The target was an acyl carrier protein from Streptomyces.

Target sequence: MSTNLERVRKVLAGHCELPPQGIDAQTSLVALDLDSLTMMEIGFGLEREFRTSVDDDALSDVTTVGDLVRIVESCLSPG

Starting nanobody sequence: QVQLQESGGGLVQPGGSLRLSCAASGTITDDDAMGWYRQAPGKERELVASIRRGDRTSYAESVEGRFTISRDNVKNTLYLQMNSLKPEDTAMYYCRDYYYGSWGQGTQVTVSS

Modelled complex:
Amino acid sequence: MSTNLERVRKVLAGHCELPPQGIDAQTSLVALDLDSLTMMEIGFGLEREFRTSVDDDALSDVTTVGDLVRIVESCLSPG
Amino acid sequence: QVQLQESGGGLVQPGGSLRLSCAASGTITDDDAMGWYRQAPGKERELVASIRRGDRTSYAESVEGRFTISRDNVKNTLYLQMNSLKPEDTAMYYCRDYYYGSWGQGTQVTVSS
């Protein structure tokens, strides 16, 4: 089980409609039809879920849900 | 889920001040991110101010220097202090919680001479 994927999914669910079949690391963020404002808002929600600061610039190049998970995980590592 | 209730809107003259409040049904902590948005009739909703982890704040260019976002974690309340109000600040103002994605019902601010 990827606990971080599930935590990212929870935040995403507050900001967009998720496919009923579910999502995984390969799910495209473009397919979720997210604009730049919504991505910034998701970043703020991720900061709450993971209790870490997320750089807005890091979110500019993400394309999949897995990219979001990796960004968040990199914020936790520097500890 | 969290429920959000805005208050403090009203009619004010140009140059005046108002303080908006957004009471949250749940606990607000230093880890929470919340924001204020506004929507004028016929316009798109726009971000006005946000406060995020560590009390980092951000403001729309049109309000910077005039508006101040803050929160009181004891009262579980988000605030927007609005000074030097202009007619173009007239809008319905909404607060939002970024963790749940919740919106308040809105409070009307009208700036008119």

All structures and binding changes described here were predicted by computer, and none was measured in an experiment.

The first variant made the edit Tyr98Phe in the binder's CDR3. Predicted affinity fell against the reference, meaning the best design so far, here the starting nanobody. Tyr98 had rested against target His15, Glu41 and Phe44, with a hydrogen bond from its backbone to His15. Phenylalanine keeps both ring and backbone and lacks only the hydroxyl, so these contacts did not explain why the variant could not be placed reliably on the target.

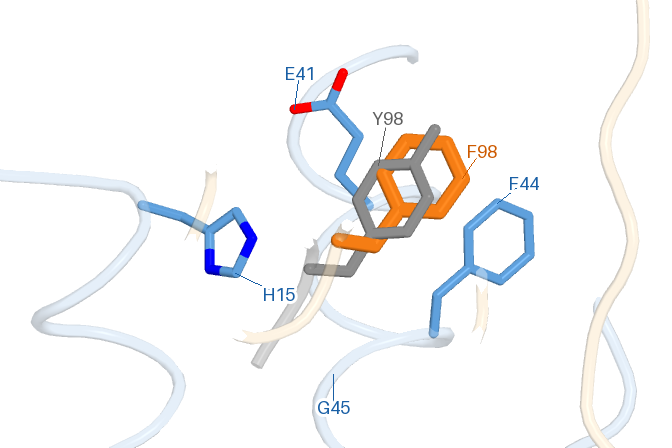
Tyr98Phe beside target His15, Glu41 and Phe44, with the old side chain gray, the new one orange and target residues blue. These views use one predicted model apiece and draw its polar contacts as dashes; the description keeps to bonds found in a majority of the models.

Arg52Val/Tyr99Gly, spanning CDR2 and CDR3, reduced predicted binding. Binder Arg52 had lain against target Phe44, formed salt bridges with Glu47 and Asp56, and hydrogen bonded to the backbone of Val54. Binder Tyr99 had contacted target Lys10, Val11, Arg48 and Glu49, with hydrogen bonds to Lys10 and Glu49. No dependable complex emerged. Both replacements give up reach and polar groups, so either could have been responsible.

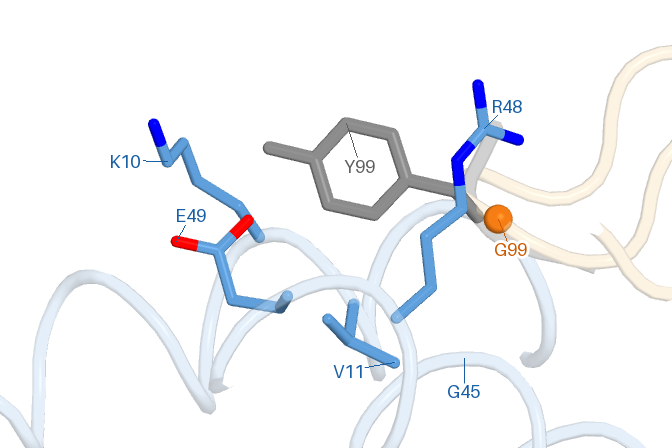
Tyr99Gly with target Lys10, Val11, Arg48 and Glu49.

With Tyr100Trp in CDR3, predicted binding was essentially unchanged. Both aromatic residues only grazed target Gly14, suggesting that the larger ring found little extra surface to cover. The starting nanobody remained the reference.

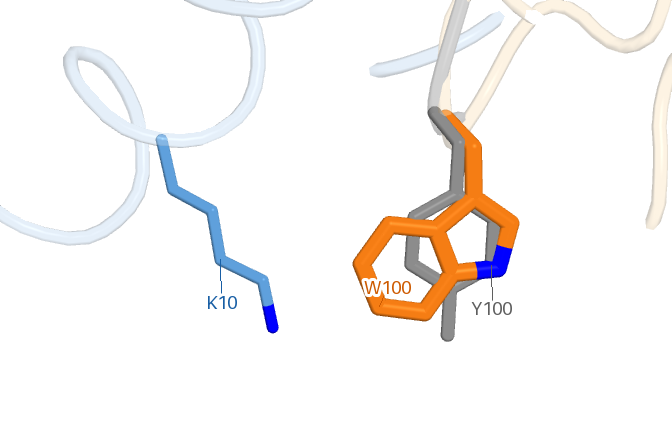
Tyr100Trp shown with target Lys10.

Ser58Asp/Arg96Phe/Tyr100Trp was predicted to stabilize the complex. In CDR3, position 96 exchanged a salt bridge with target Glu41 for ring packing against His15 and Glu41, while binder Arg45 took up a salt bridge with that glutamate. Position 58 in CDR2 had no consistent target contact before or after, and position 100 stayed peripheral. Binder Arg52 lost its links to target Val54 and Asp56, and binder Arg53 its contact with target Thr52.

Adding an aromatic surface while keeping Glu41 paired may have outweighed those losses, but the effect of Phe96 was not isolated. All three edits entered the new reference.

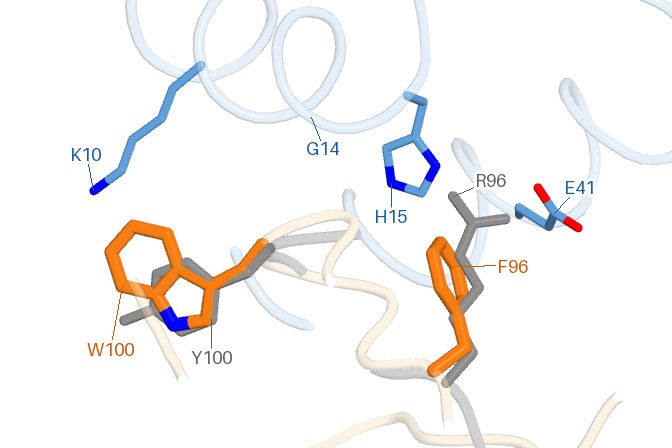
Arg96Phe and Tyr100Trp with target Lys10, Gly14, His15 and Glu41.

Computed binding went down with Trp100Leu. Leucine, like tryptophan, only skimmed target Gly14, so direct contact offered little explanation. Elsewhere, binder Arg53 regained target Thr52, but the salt bridge between binder Arg45 and target Glu41 disappeared. An aromatic residue at position 100 may help arrange its neighbors in the binder. Trp100 was retained.

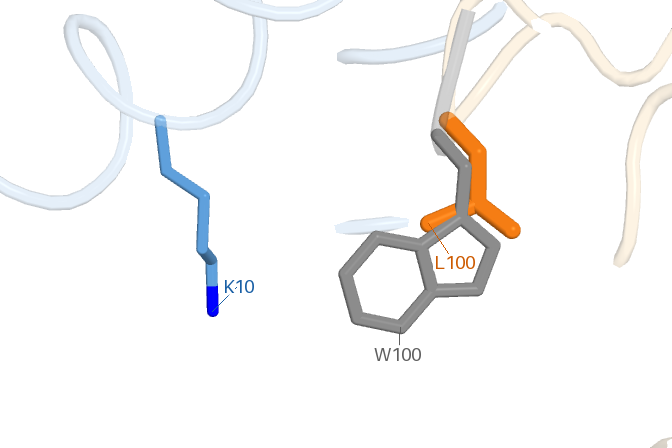
Trp100Leu shown with target Lys10.

The next edit was Ser50Pro in CDR2, and predicted affinity rose sharply. Serine had scarcely reached target Phe44, whereas proline packed against it. Binder Arg52 also recovered its salt bridge with target Asp56, and binder Arg53 gained contacts with target Glu47 and Thr52. Proline's nonpolar ring suits an exposed phenylalanine better than a hydroxyl does, and its restricted backbone may have helped position the loop that follows. This variant became the reference.

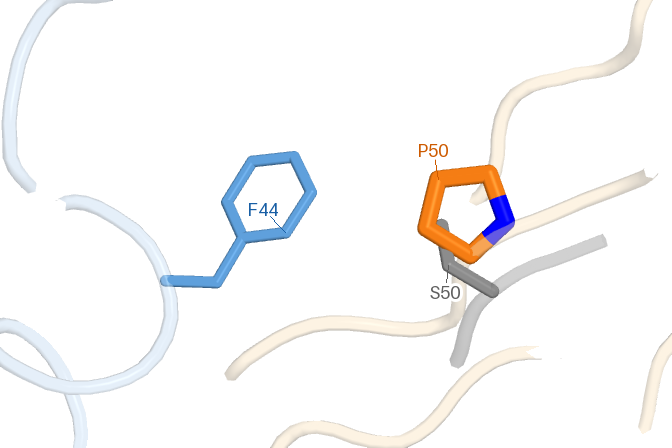
Ser50Pro next to target Phe44.

Tyr99Arg was predicted to destabilize the complex severely. With no trustworthy placement of the variant, the arginine's contacts were unknown. The tyrosine had covered target Val11 and hydrogen bonded to Lys10 and Glu49. Arginine might in principle pair with Glu49, but it would bring positive charge close to target Lys10 and Arg48 while removing the aromatic ring, a plausible source of the loss.

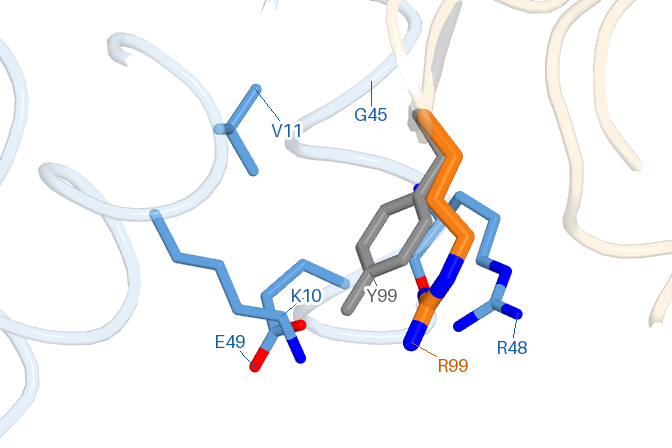
Tyr99Arg laid onto the reference pose, with target Lys10, Val11, Arg48 and Glu49.

For Asp31Trp/Tyr99Asn/Gly101Arg, predicted binding was greatly reduced. In CDR1, Trp31 spread over target Glu47, Arg48, Arg51 and Thr52, but gave up aspartate's salt bridge with Arg51. Asn99 touched and hydrogen bonded to target Arg48, abandoning tyrosine's other partners, while Arg101 in CDR3 made only glancing contacts.

Binder Leu47 and Tyr98 gained packing against target Met40. However, binder Tyr37 lost its hydrogen bond to target Glu41, and binder Arg53 lost its contact with Glu47 and its hydrogen bond to the Arg51 backbone. The added packing apparently could not replace the interactions that were given up.

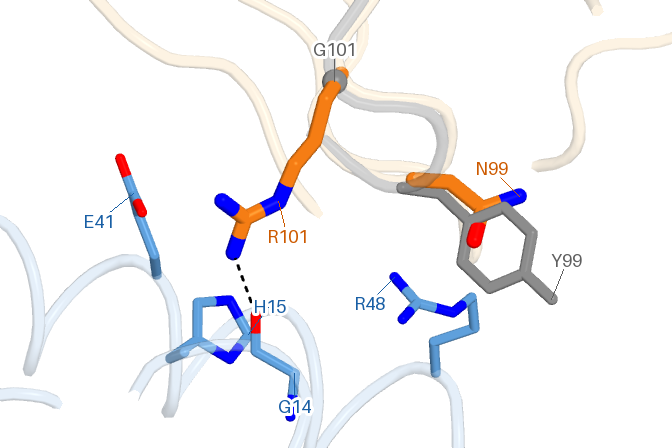
Tyr99Asn and Gly101Arg with target Gly14, His15, Glu41 and Arg48, the reference binder laid onto the new pose.

Pro50Ser/Arg52Ala/Tyr98Phe sent computed binding far down, and the binder's position became uncertain. The variant removed the proline that met target Phe44 and the arginine that paired with target Glu47 and Asp56. Serine at 50 and phenylalanine at 98 had each been the weaker option in single comparisons, so the cost of Ala52 could not be separated out.

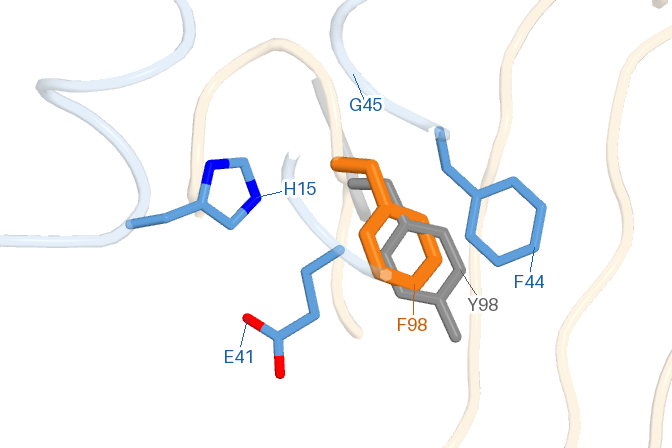
Tyr98Phe with target His15, Glu41, Phe44 and Gly45.

Predicted affinity fell steeply with Arg52Tyr/Arg53Met/Tyr98Arg. In the reference, Arg53 lay along target Glu47, Arg51 and Thr52, while Arg52 and Tyr98 both met target Phe44. The variant gave no reliable bound structure. It stripped two positive charges from CDR2, near acidic target residues, and put one where an aromatic ring had packed, and any of these changes may have hurt.

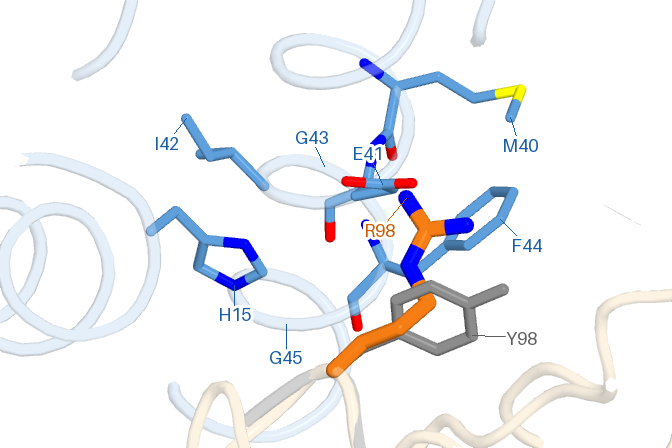
Tyr98Arg overlaid on the reference pose, with target His15, Met40, Glu41 and Phe44.

Asp32Asn/Arg56Thr/Tyr98Leu, one edit in each CDR, was predicted to destabilize the complex greatly. Binder Asp32 had formed a salt bridge with target Arg48, and binder Arg56 had paired with target Glu47 and hydrogen bonded to Ser53. Neutral replacements cannot preserve salt bridges, and leucine lacks the flat ring that Tyr98 presented to target Glu41 and Phe44. These were only possible causes, since the new complex could not be modelled with confidence.

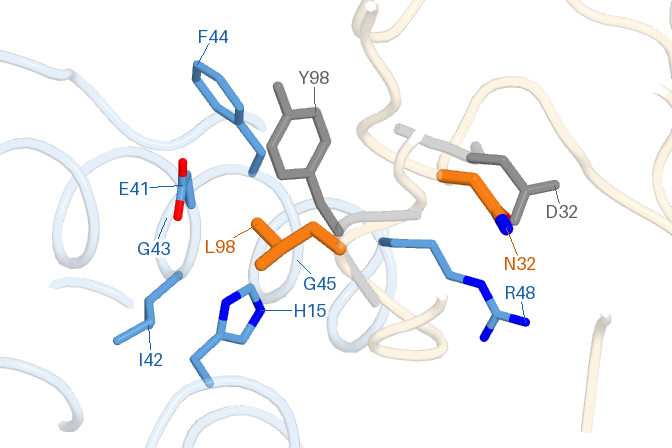
Tyr98Leu and Asp32Asn laid onto the reference pose, with target His15, Glu41, Phe44 and Arg48.

After Arg52Asn/Arg56His/Tyr99Asn, predicted binding was much reduced, and no clear binding geometry remained. All three replacements can form hydrogen bonds, but polarity alone seemed insufficient. Asparagine and histidine lack the length and steady positive charge with which the arginines met the target's acidic patch at Glu47 and Asp56. Asparagine also offers far less surface than tyrosine to target Val11.

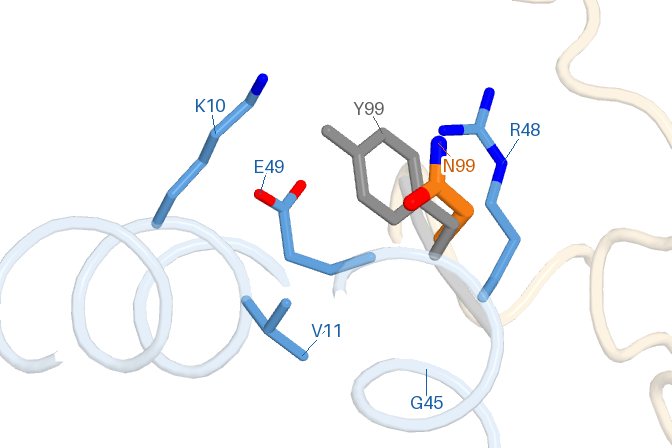
Tyr99Asn overlaid on the reference pose, with target Lys10, Val11, Arg48 and Glu49.

The single CDR1 edit Asp31His lowered predicted affinity. Aspartate had lain against target Arg51 and formed a salt bridge with it, whereas histidine merely brushed target Arg48. The likely cost was the loss of a complementary negative charge, which also fitted the earlier variant containing Trp31.

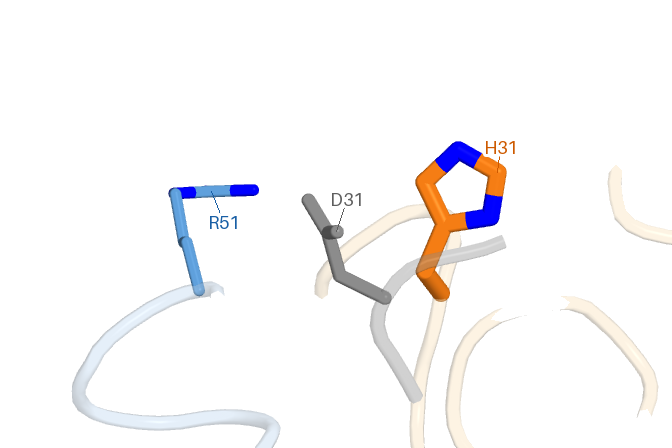
Asp31His beside target Arg51.

Computed binding went down heavily for Arg56Leu/Tyr99Asp/Gly101Ala, which had no well-defined position on the target. Leucine could not reproduce the polar contacts of Arg56 with target Glu47 and Ser53. Aspartate at 99 replaced a broad ring with a short acid that target Glu49 might repel. Gly101 had only lightly touched target Gly14 and His15, and the effect of adding a methyl there was unresolved.

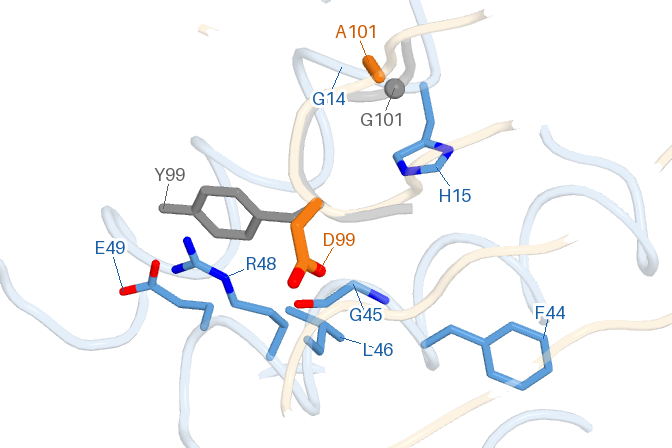
Tyr99Asp and Gly101Ala laid onto the reference pose, with target Gly14, His15, Arg48 and Glu49.

Arg52Gly, on its own, caused a large fall in predicted affinity. The salt bridges with target Glu47 and Asp56 and the hydrogen bond to the Val54 backbone vanished. The binder adopted a different pose, in which Gly52 only grazed target Met40 and Phe44. This edit isolated the importance of Arg52 and suggested that its side chain helps set the orientation of the whole nanobody.

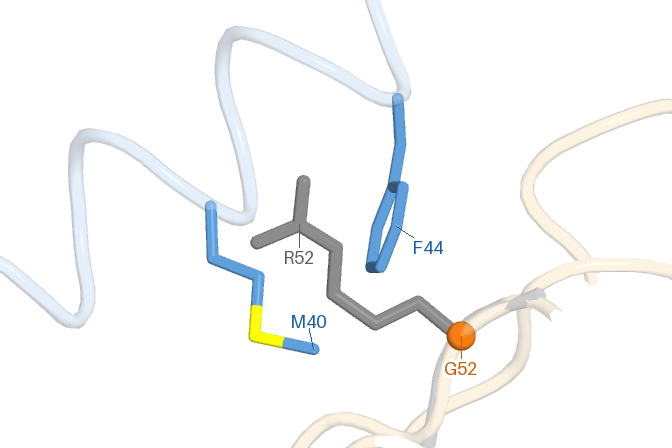
Arg52Gly with target Met40 and Phe44, the reference binder laid onto the new pose.

With Met34Leu/Arg53Tyr, predicted binding was improved. Position 34 in CDR1 made no lasting target contact with either side chain. Tyr53 preserved arginine's packing against target Glu47, Arg51 and Thr52, as well as the hydrogen bond to the Arg51 backbone, and the binder's framework residue Leu47 gained contact with target Met40. Tyrosine may cover this patch without placing a positive charge beside Arg51, or Leu34 may have adjusted the binder's internal packing. The edits were not tested separately, and both passed into the new reference.

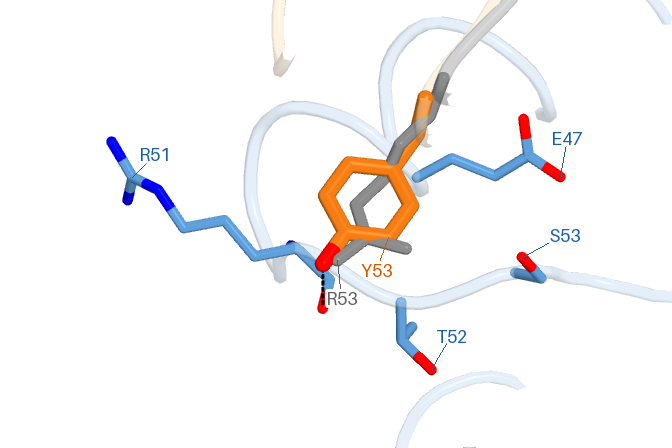
Arg53Tyr with target Glu47, Arg51, Thr52 and Ser53.

Arg52Val/Tyr53Arg/Phe96Arg was predicted to destabilize the complex strongly. Val52 still touched target Phe44 but lost the polar links to Glu47, Val54 and Asp56. Arg53 kept target Arg51 and Thr52 but no longer met Glu47. Arg96 traded ring packing for a salt bridge with target Glu41 and hydrogen bonds to His15 and the Gly14 backbone, while binder Tyr37 gained packing against Glu41. Given the result of Arg52Gly, losing Arg52 probably contributed, though the two reversions may also have done so. The reference was kept.

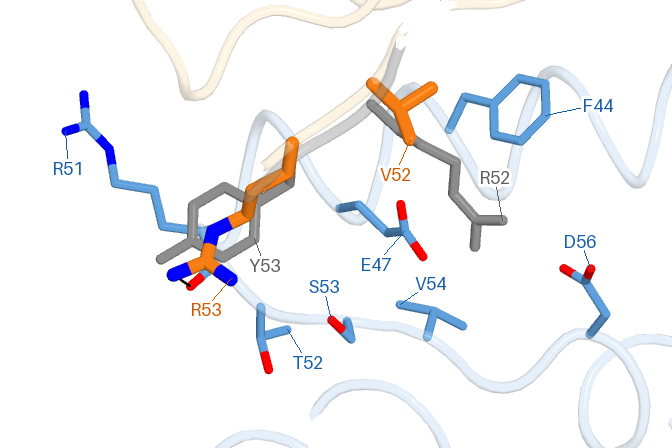
Tyr53Arg and Arg52Val with target Phe44, Glu47, Arg51, Thr52, Val54 and Asp56.

The best design overall carried Met34Leu/Ser50Pro/Arg53Tyr/Ser58Asp/Arg96Phe/Tyr100Trp. Its predicted binding was far better than that of the starting nanobody, and its interface was modelled with confidence.

Final sequence: QVQLQESGGGLVQPGGSLRLSCAASGTITDDDALGWYRQAPGKERELVAPIRYGDRTDYAESVEGRFTISRDNVKNTLYLQMNSLKPEDTAMYYCFDYYWGSWGQGTQVTVSS

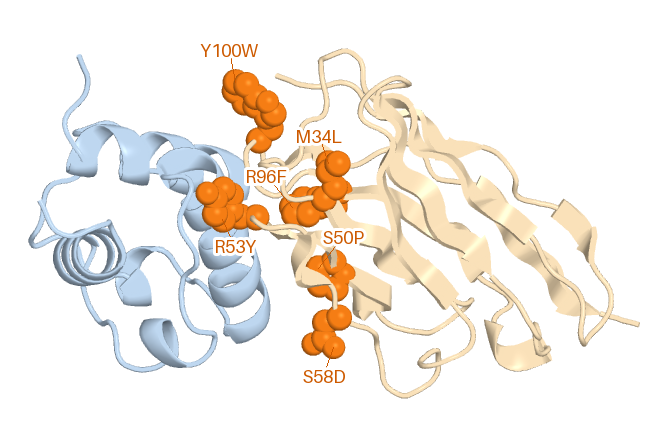
The whole final complex, with the target pale blue, the binder pale orange and side chains that differ from the start as orange spheres.

Taken together, the predictions favored a binder that surrounded target Phe44 with nonpolar surface and matched the charges nearby. Binder Ala33, Pro50, Arg52 and Tyr98 all met that ring, and proline at 50 was the only gain traced to a single edit. In CDR2, the favored pattern included arginines at 52 and 56 facing target Glu47 and Asp56, with firmer evidence for Arg52. In CDR1, it included aspartates at 31 and 32 facing target Arg51 and Arg48 respectively, with firmer evidence for Asp31.

Elsewhere the predictions favored aromatic side chains: Tyr98 against target Glu41 and Phe44, Tyr99 against target Val11, Arg48 and Glu49, and tryptophan over leucine at 100. Phe96 beside target His15 and Tyr53 beside target Arg51 were supported only as parts of combined edits. From the binder's framework, Tyr37 hydrogen bonded to target Glu41 and Leu47 rested on target Met40. The changes to avoid, by these predictions, were shortening or neutralizing Arg52, removing the charge at 31, putting small or charged residues at 99, and replacing Tyr98, even with phenylalanine.